The target was a polymerase beta nucleotidyltransferase domain-containing protein from Roseobacteraceae, possibly a single domain of it: MTRFEVLLEQRRQLHLKAAMAAWQTIHAQLASKGIEHELFGSLAKGDFREHSDIDLMILGKLTWEERAMVRRIAEDTASNAQVALDLFFAEDFNEKKILALLEH

The starting binder was a nanobody, numbered here sequentially along its chain: QVQLVESGGGLVQPGGSLRLSCAASRSISDDEWVGWYRQAPGKERESVASHRGDRPPEYADSVKGRFTISRDNAKNTVYLQMNSLKPEDTAVYYCTTEGYPKARLSWGQGTQVTVSS

Predicted complex (target, then binder):
Amino acid sequence: MTRFEVLLEQRRQLHLKAAMAAWQTIHAQLASKGIEHELFGSLAKGDFREHSDIDLMILGKLTWEERAMVRRIAEDTASNAQVALDLFFAEDFNEKKILALLEH
Amino acid sequence: QVQLVESGGGLVQPGGSLRLSCAASRSISDDEWVGWYRQAPGKERESVASHRGDRPPEYADSVKGRFTISRDNAKNTVYLQMNSLKPEDTAVYYCTTEGYPKARLSWGQGTQVTVSS
């Protein structure tokens, strides 16, 4: 393994660690407020890469105020960790679209 | 991405009315949330009104009964009718839409509303 390849792997591991920590913070805060949610995508599957996003599905029906609260928790946490986040609200989709997104 | 351009702000006396408009660069689906936020100097941006086509509109408590959000699908335009305006309503008002399928907000540049004697 070249020195350059070692440095790239170290950056990937740091990014993964930051993403996992951000996810754990988001999960704890959403759970404490009774907001059902599901992690999916590369972080959930274990193939997270340097450029990967946290993919988060919010379940149930929410008011706009609740959506704003979720957005503040999730987006601020991810931004502070310098990790990208894709946020989805299940109520916006039919079942077929939800299944297609979760396979992503 | 959708581009949003707000208009209709201005100076108005307490008790007056204004109608804000927000022109969108594309049609906005009934499945997409539209909304208005406002930000006064030194304060956090706050939600004022929001609407998804198949649900009742939602309003901040401070504006209920005075403000009405609506849309005109033929013109790709979102409105905020503001009645019985108070000095506390002084702020920059931003139009927003929530994207689909990723729930990412798009924002306009804002329009100033000033309520003063």
């Amino acid at each position: 393994m070249t020195r350059f390849e070692v440095l790239l792997e170290q950056r990937r591991q740091l990014h993964l660690k930051a993403a996992m920590a951000a996810w754990q913070t988001i999960h704890a805060q959403l759970a404490s407020k009774g907001i059902e949610h599901e992690l999916f995508g590369s972080l959930a599957k274990g193939d997270f890469r340097e450029h990967s996003d946290i993919d988060l599905m919010i379940l149930g029906k929410l008011t706009w105020e609740e959506r704003a609260m979720v957005r503040r928790i999730a987006e601020d946490t991810a931004s502070n960790a310098q990790v990208a986040l894709d946020l989805f609200f299940a109520e916006d989709f039919n079942e077929k679209k939800i299944l297609a997104l979760l396979e992503h | 991405q959708v581009q949003l351009v707000e208009s209709g702000g201005g100076l108005v006396q307490p008790g007056g009315s204004l109608r804000l408009s927000c022109a969108a660069s594309r049609s906005i689906s009934d499945d997409e949330w539209v909304g208005w936020y406002r930000q006064a100097p030194g304060k956090e941006r706050e939600s004022v009104a929001s609407h998804r086509g198949d649900r009742p509109p939602e309003y901040a408590d401070s504006v209920k009964g005075r403000f009405t959000i609506s849309r005109d699908n033929a013109k790709n335009t979102v409105y905020l009718q503001m009645n019985s305006l108070k000095p506390e309503d002084t702020a920059v008002y931003y139009c927003t839409t929530e994207g689909y399928p990723k729930a990412r907000l798009s924002w306009g540049q804002g329009t100033q509303v000033t309520v003063s004697s």

All structures and changes in binding were computed, not measured.

The first mutant had glutamine in place of the binder's Trp33, a CDR1 residue that packed on target Trp64 and Arg67. It was predicted to bind far more weakly than the parent, the best design up to that point. No reliable pose was obtained. Glutamine probably could not replace the broad indole surface against these long side chains.

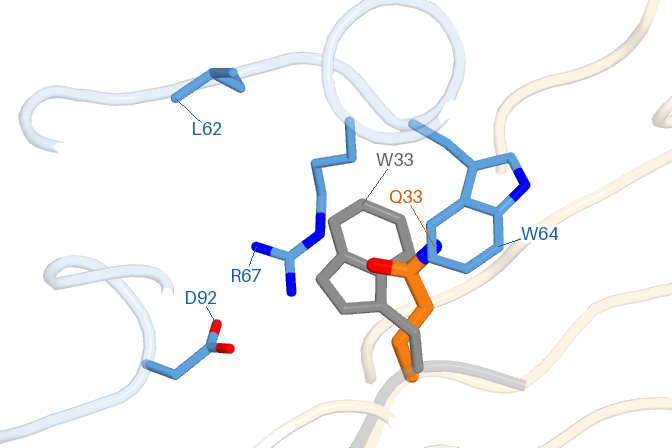
Glutamine in place of Trp33, overlaid on the parent's pose near target Trp64 and Arg67, with the old side chain gray, the new one orange and target residues blue. In every panel, a dashed line is a polar contact in that particular model; the description keeps to bonds found in a majority of the models.

The next mutant had lysine in place of Arg52 (CDR2) and methionine in place of Glu98 (CDR3). Arg52 formed a salt bridge with target Asp92, while Glu98 lay near that acid, packed on Trp64 and paired with Arg67 and Arg71. The combination was likely a large setback. Its placement was uncertain, and removing the counter-charge to the target's arginines was one plausible cause.

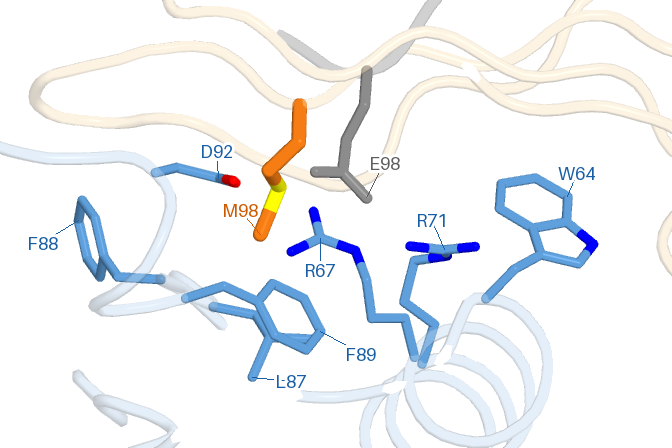
Methionine in place of Glu98, with target Trp64, Arg67, Arg71 and Asp92.

Methionine in place of Glu58 (CDR2) was combined with glycine in place of Leu105 (CDR3). Glu58 touched target Thr63 and Trp64 and hydrogen-bonded to the Trp64 backbone; Leu105 packed on Trp64 and Arg71. The predicted interaction was greatly weakened. No dependable pose emerged, perhaps because both edits removed support around the same tryptophan.

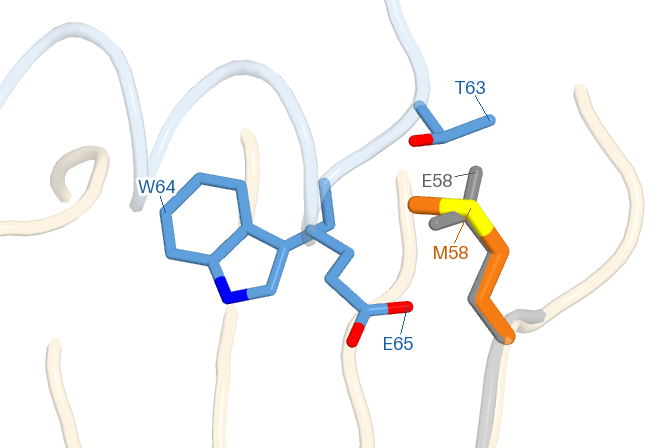
Methionine in place of Glu58, overlaid on the parent's pose near target Thr63, Trp64 and Glu65.

Arginine was tested in place of Lys102, a CDR3 residue that packed on target Asp86 and Phe88 and formed a salt bridge with Asp86. The binder's modelled hold loosened. Arginine kept these contacts, and the binder's Arg104 gained a hydrogen bond to the backbone of target Leu85, so the contacts did not explain the loss.

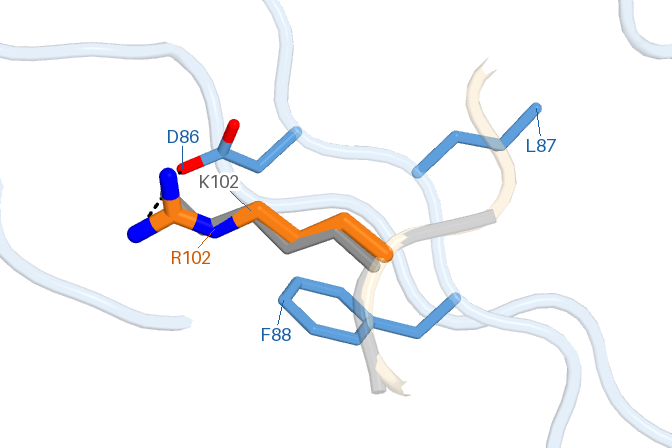
Arginine in place of Lys102, with target Asp86, Leu87 and Phe88.

Another CDR3 mutant had glycine in place of Pro101, which rested on target Phe93, and asparagine in place of Lys102, the partner of target Asp86 and Phe88. It was predicted to be a much weaker binder than the parent. It could not be placed with confidence. A more flexible loop with less nonpolar surface may have suited the target's phenylalanines poorly.

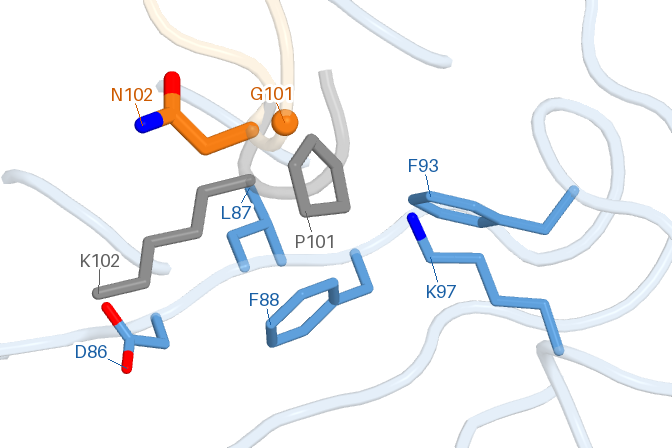
Glycine in place of Pro101 and asparagine in place of Lys102, with target Asp86, Phe88 and Phe93.

Histidine in place of Arg52 was paired with valine in place of Arg104. The two arginines formed salt bridges with target Asp92 and Asp86, respectively. These edits were likely a setback. His52 only grazed Asp92 and Val104 made no lasting contact, suggesting that at least one of these acids needed a long, positively charged partner.

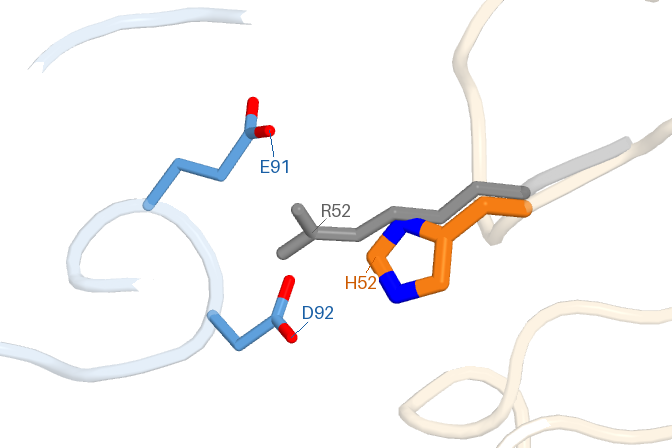
Histidine in place of Arg52, with target Glu91 and Asp92.

The next edits were glycine in place of Ser50 (CDR2), which lay against target Trp64, and leucine in place of Ala103 (CDR3). Ala103 packed on target Phe89, and its backbone hydrogen-bonded to Arg71 and the Leu87 backbone. The computed interaction was severely weakened. The pose was unresolved; leucine may have been too bulky where the loop ran closely along the target's strand.

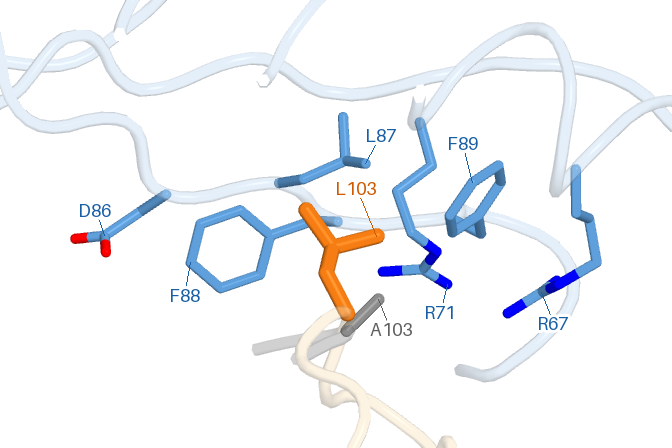
Leucine in place of Ala103, overlaid on the parent's pose near target Arg71, Leu87 and Phe89.

Tryptophan in place of Ser50 altered the same contact with target Trp64, this time alone. The predicted hold was essentially unchanged, and the parent was retained. Trp50 packed on Trp64, but the binder lost Tyr37's packing and Ser47's hydrogen bond to that residue, along with Glu58's packing on target Thr63. The larger ring apparently traded one set of contacts for another.

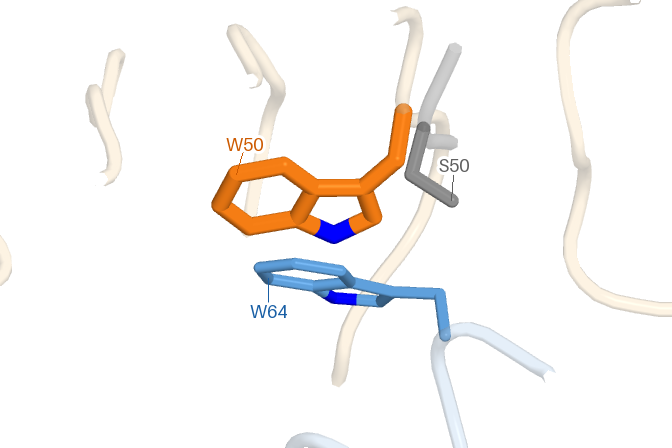
Tryptophan in place of Ser50, with target Trp64.

Methionine in place of Trp33, which covered target Trp64 and Arg67, was combined with tryptophan in place of Pro101, which touched target Phe93. This mutant was expected to bind far more weakly than the parent. No trustworthy pose was found. Loss of the indole, loss of the proline's constraint on the loop, or both could have been responsible.

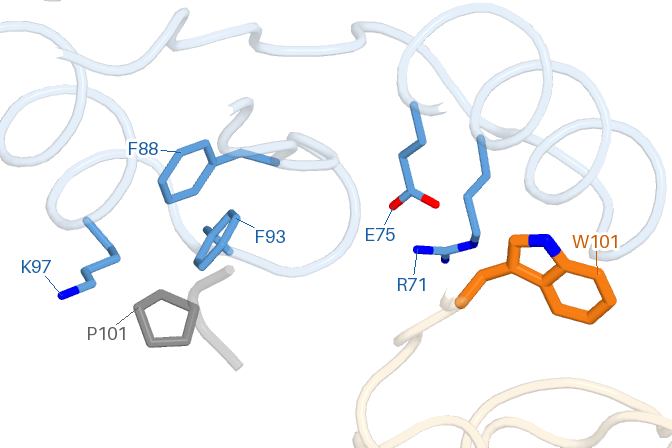
Tryptophan in place of Pro101, overlaid on the parent's pose near target Phe88, Phe93 and Lys97.

Asparagine in place of Ser50, beside target Trp64, was paired with valine in place of Lys102, which met target Asp86 and Phe88. The pair was likely an improvement, and this mutant became the parent. Asn50 packed on and hydrogen-bonded to Trp64, while Val102 kept the packing on Asp86 and Phe88 without the salt bridge. The binder's Arg52 gained packing on target Asp92, although Ser47's bond to Trp64 and Glu58's packing on Thr63 were lost. Valine's preference for extended backbones may have suited the target's strand, but neither edit could be credited alone.

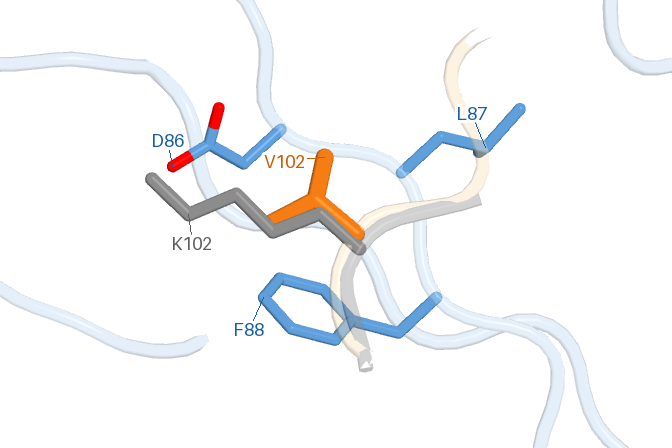
Valine in place of Lys102, with target Asp86, Leu87 and Phe88.

Isoleucine was then tested in place of Tyr100, a CDR3 residue lying on target Asp92 and Phe93. The predicted interaction was strengthened, and the edit was carried forward. Ile100 kept both contacts. The binder's Arg52 exchanged its packing on Asp92 for a salt bridge with target Glu91 and a hydrogen bond to that residue's backbone, while Arg55 approached the like-charged target Lys61. The smaller side chain may have let the binder settle better against the acidic pair.

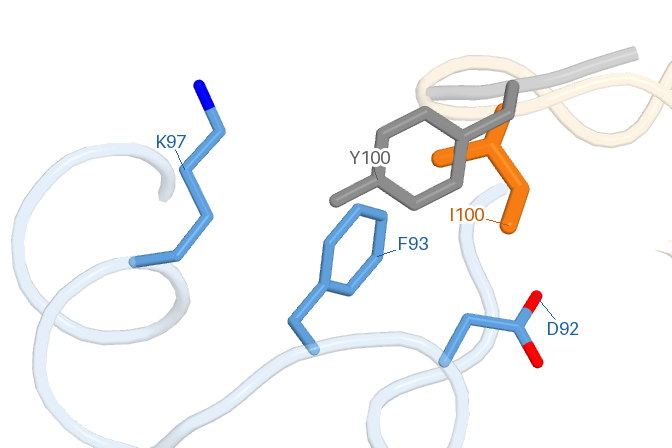
Isoleucine in place of Tyr100, with target Asp92, Phe93 and Lys97.

The next mutant had asparagine in place of Val102, which packed on target Asp86 and Phe88. Its modelled hold loosened sharply. Asn102 retained only the Phe88 contact, and the backbone hydrogen bond between the binder's Ala103 and target Leu87 disappeared. Short, polar asparagine favors strand geometry less than valine does and probably disturbed this pairing.

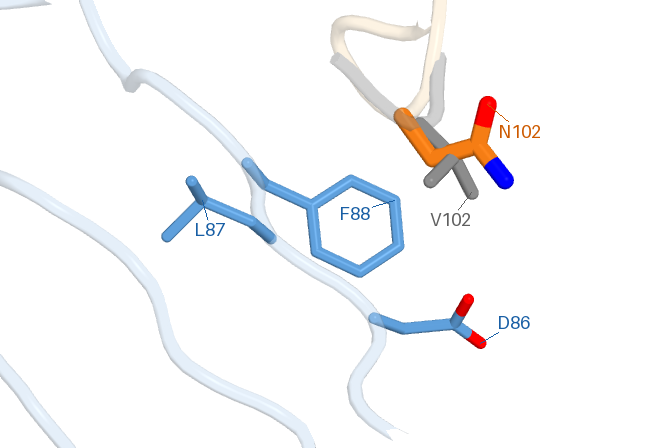
Asparagine in place of Val102, with target Asp86, Leu87 and Phe88.

Leucine in place of Ala103 was combined with isoleucine in place of Leu105. Ala103 bonded to the target's Leu87 backbone and touched Phe89, and Leu105 lay on target Trp64 and Arg71. The mutant was predicted to be a far weaker binder than the parent. Its pose was uncertain. Both mutants carrying Leu103 fared alike, consistent with crowding there, although each had a second edit.

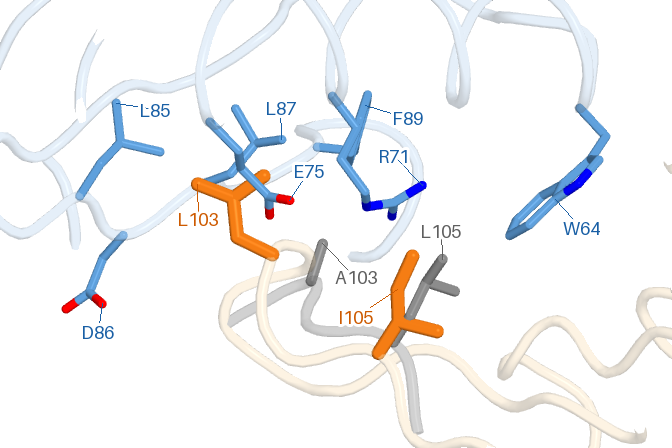
Leucine in place of Ala103 and isoleucine in place of Leu105, overlaid on the parent's pose near target Trp64, Arg71, Leu87 and Phe89.

Valine was tested in place of Pro101, which by then packed on both target Phe88 and Phe93. The edit was likely a major setback. Val101 only brushed target Leu87, Phe88 and Phe93, and the binder's Ile100 lost its packing on target Asp92. Since valine is also small and nonpolar, proline's ring shape and backbone constraint were probably what mattered.

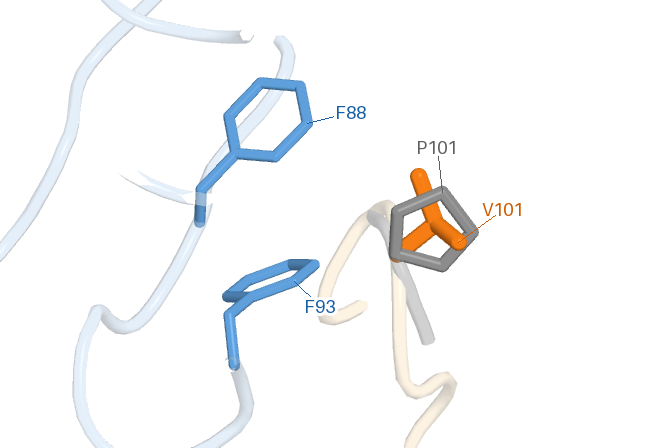
Valine in place of Pro101, with target Phe88 and Phe93.

Asparagine in place of Asp31, a CDR1 residue with no persistent target contact, was paired with alanine in place of Asn50, which packed on and hydrogen-bonded to target Trp64. The computed interaction was strengthened, making this mutant the parent. Asn31 hydrogen-bonded to the backbone of target Asp92, Ala50 kept only the packing, and the binder's Arg104 gained a bond to the backbone of target Leu85. Removing a negative charge near Asp92 may have helped, though the edits were not separated.

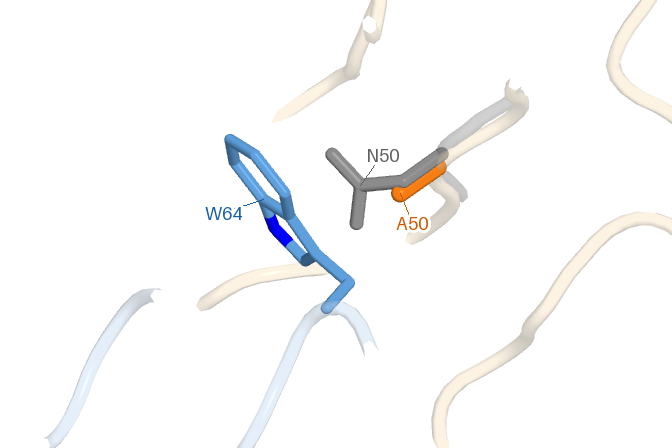
Alanine in place of Asn50, with target Trp64.

The following mutant had glutamine in place of Glu58 and leucine in place of Glu98. Glu58 engaged target Thr63 and Trp64, including the latter's backbone, while Glu98 touched Trp64 and bridged Arg67 and Arg71. The predicted hold loosened greatly. No reliable pose remained. Both edits removed negative charge, and leaving the target's arginines without their partner was a plausible cause.

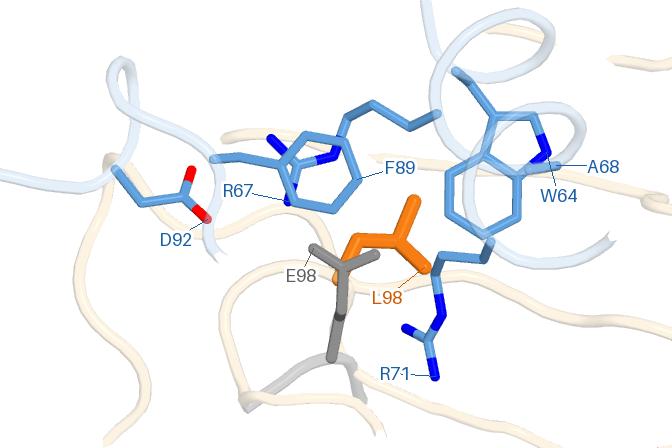
Leucine in place of Glu98, with target Trp64, Arg67, Arg71 and Asp92.

Leucine was introduced in place of both Pro101, which lay on target Phe88 and Phe93, and Val102, which lay on target Asp86 and Phe88. The mutant was expected to bind much more weakly than the parent. Leu102 kept its packing, but Leu101 merely skimmed target Leu87, Phe88, Phe93 and Lys97. The binder's Arg104 lost its bonds to target Leu85 and Asp86, and Glu58 its packing on Trp64. As with Val101, losing proline probably reshaped the loop.

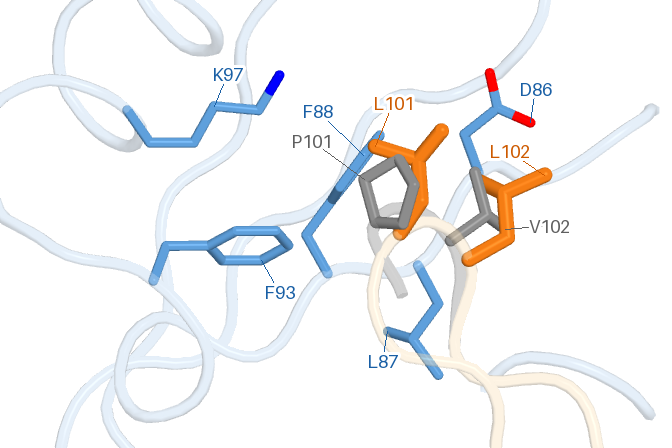
Leucine in place of Pro101 and Val102, with target Asp86, Phe88, Phe93 and Lys97.

Valine in place of Trp33 was combined with glutamate in place of Arg52. Trp33 covered target Trp64 and Arg67; Arg52 lay near Arg67, paired with Glu91 and Asp92 and bonded to the Glu91 backbone. These edits were likely a severe setback. The binder could not be positioned reliably, perhaps because it had lost a large ring and now presented an acid to an acidic patch.

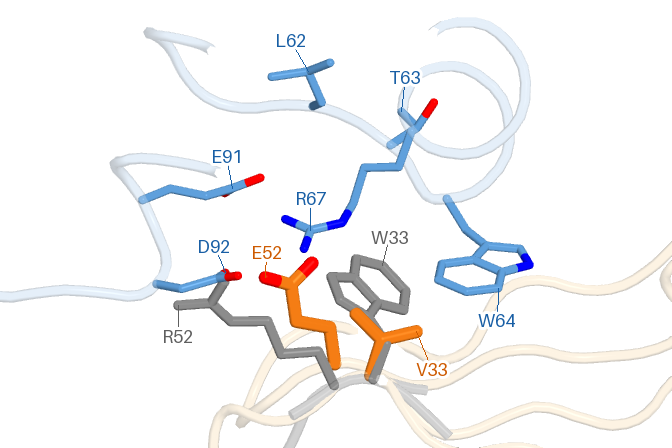
Valine in place of Trp33 and glutamate in place of Arg52, overlaid on the parent's pose near target Trp64, Arg67, Glu91 and Asp92.

Methionine was tested in place of both Arg104, which bonded to target Asp86 and the Leu85 backbone, and Leu105, which packed on target Trp64 and Arg71. The predicted interaction was weakened. Met105 preserved the packing, whereas Met104 had no stable contact, pointing to arginine's lost polar bonds as the likelier cause.

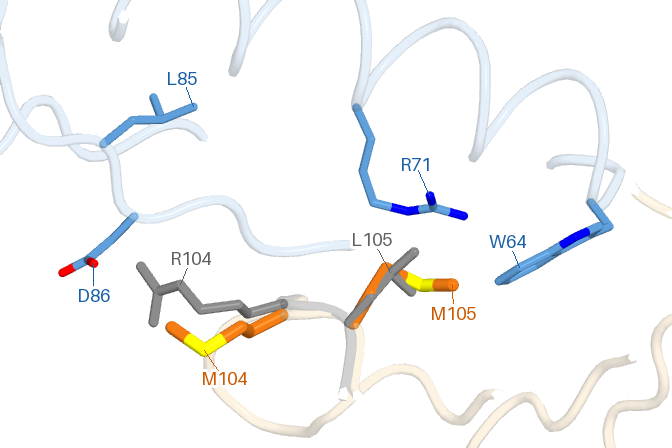
Methionine in place of Arg104 and Leu105, with target Trp64, Arg71, Leu85 and Asp86.

The best design had asparagine in place of Asp31, alanine in place of Ser50, isoleucine in place of Tyr100 and valine in place of Lys102. It was predicted to bind far better than the starting nanobody, with a confidently modelled interface.

Its sequence was: QVQLVESGGGLVQPGGSLRLSCAASRSISDNEWVGWYRQAPGKERESVAAHRGDRPPEYADSVKGRFTISRDNAKNTVYLQMNSLKPEDTAVYYCTTEGIPVARLSWGQGTQVTVSS

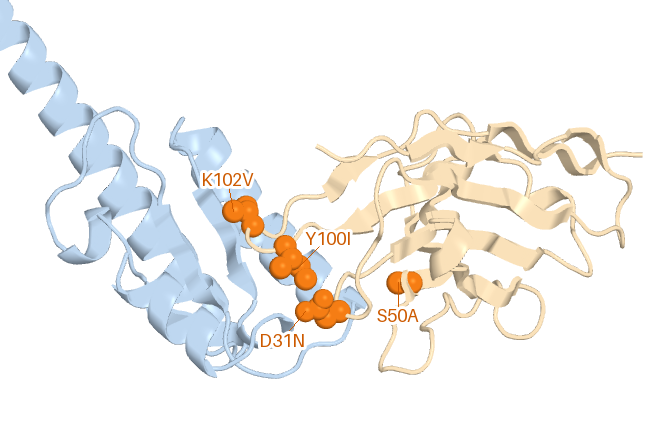
The final complex, with the target pale blue, the binder pale orange and side chains that differ from the start as orange spheres.

Overall, the predictions favored a binder that surrounded the helical Trp64 of the target, using Trp33, framework Tyr37, Glu58, Glu98 and Leu105. Binder position 50 was more tolerant, with alanine sufficing. They also favored complementary charges: Glu98 against target Arg67 and Arg71, Arg52 and Arg55 at the target's Glu91–Asp92 patch, and Arg104 against target Asp86, with neutral Asn31 near target Asp92. Much of this evidence came from paired edits, and Tyr37 and Arg55 were never varied.

Along the target's Asp86–Phe89 strand and at Phe93, the predictions favored a compact, nonpolar CDR3 segment of Ile100, Pro101, Val102 and Ala103 that preserved backbone pairing with target Leu87. They disfavored replacing Pro101 or Trp33, putting asparagine or arginine at binder position 102, enlarging Ala103, and removing or reversing the charges of Arg52, Glu98 and Arg104.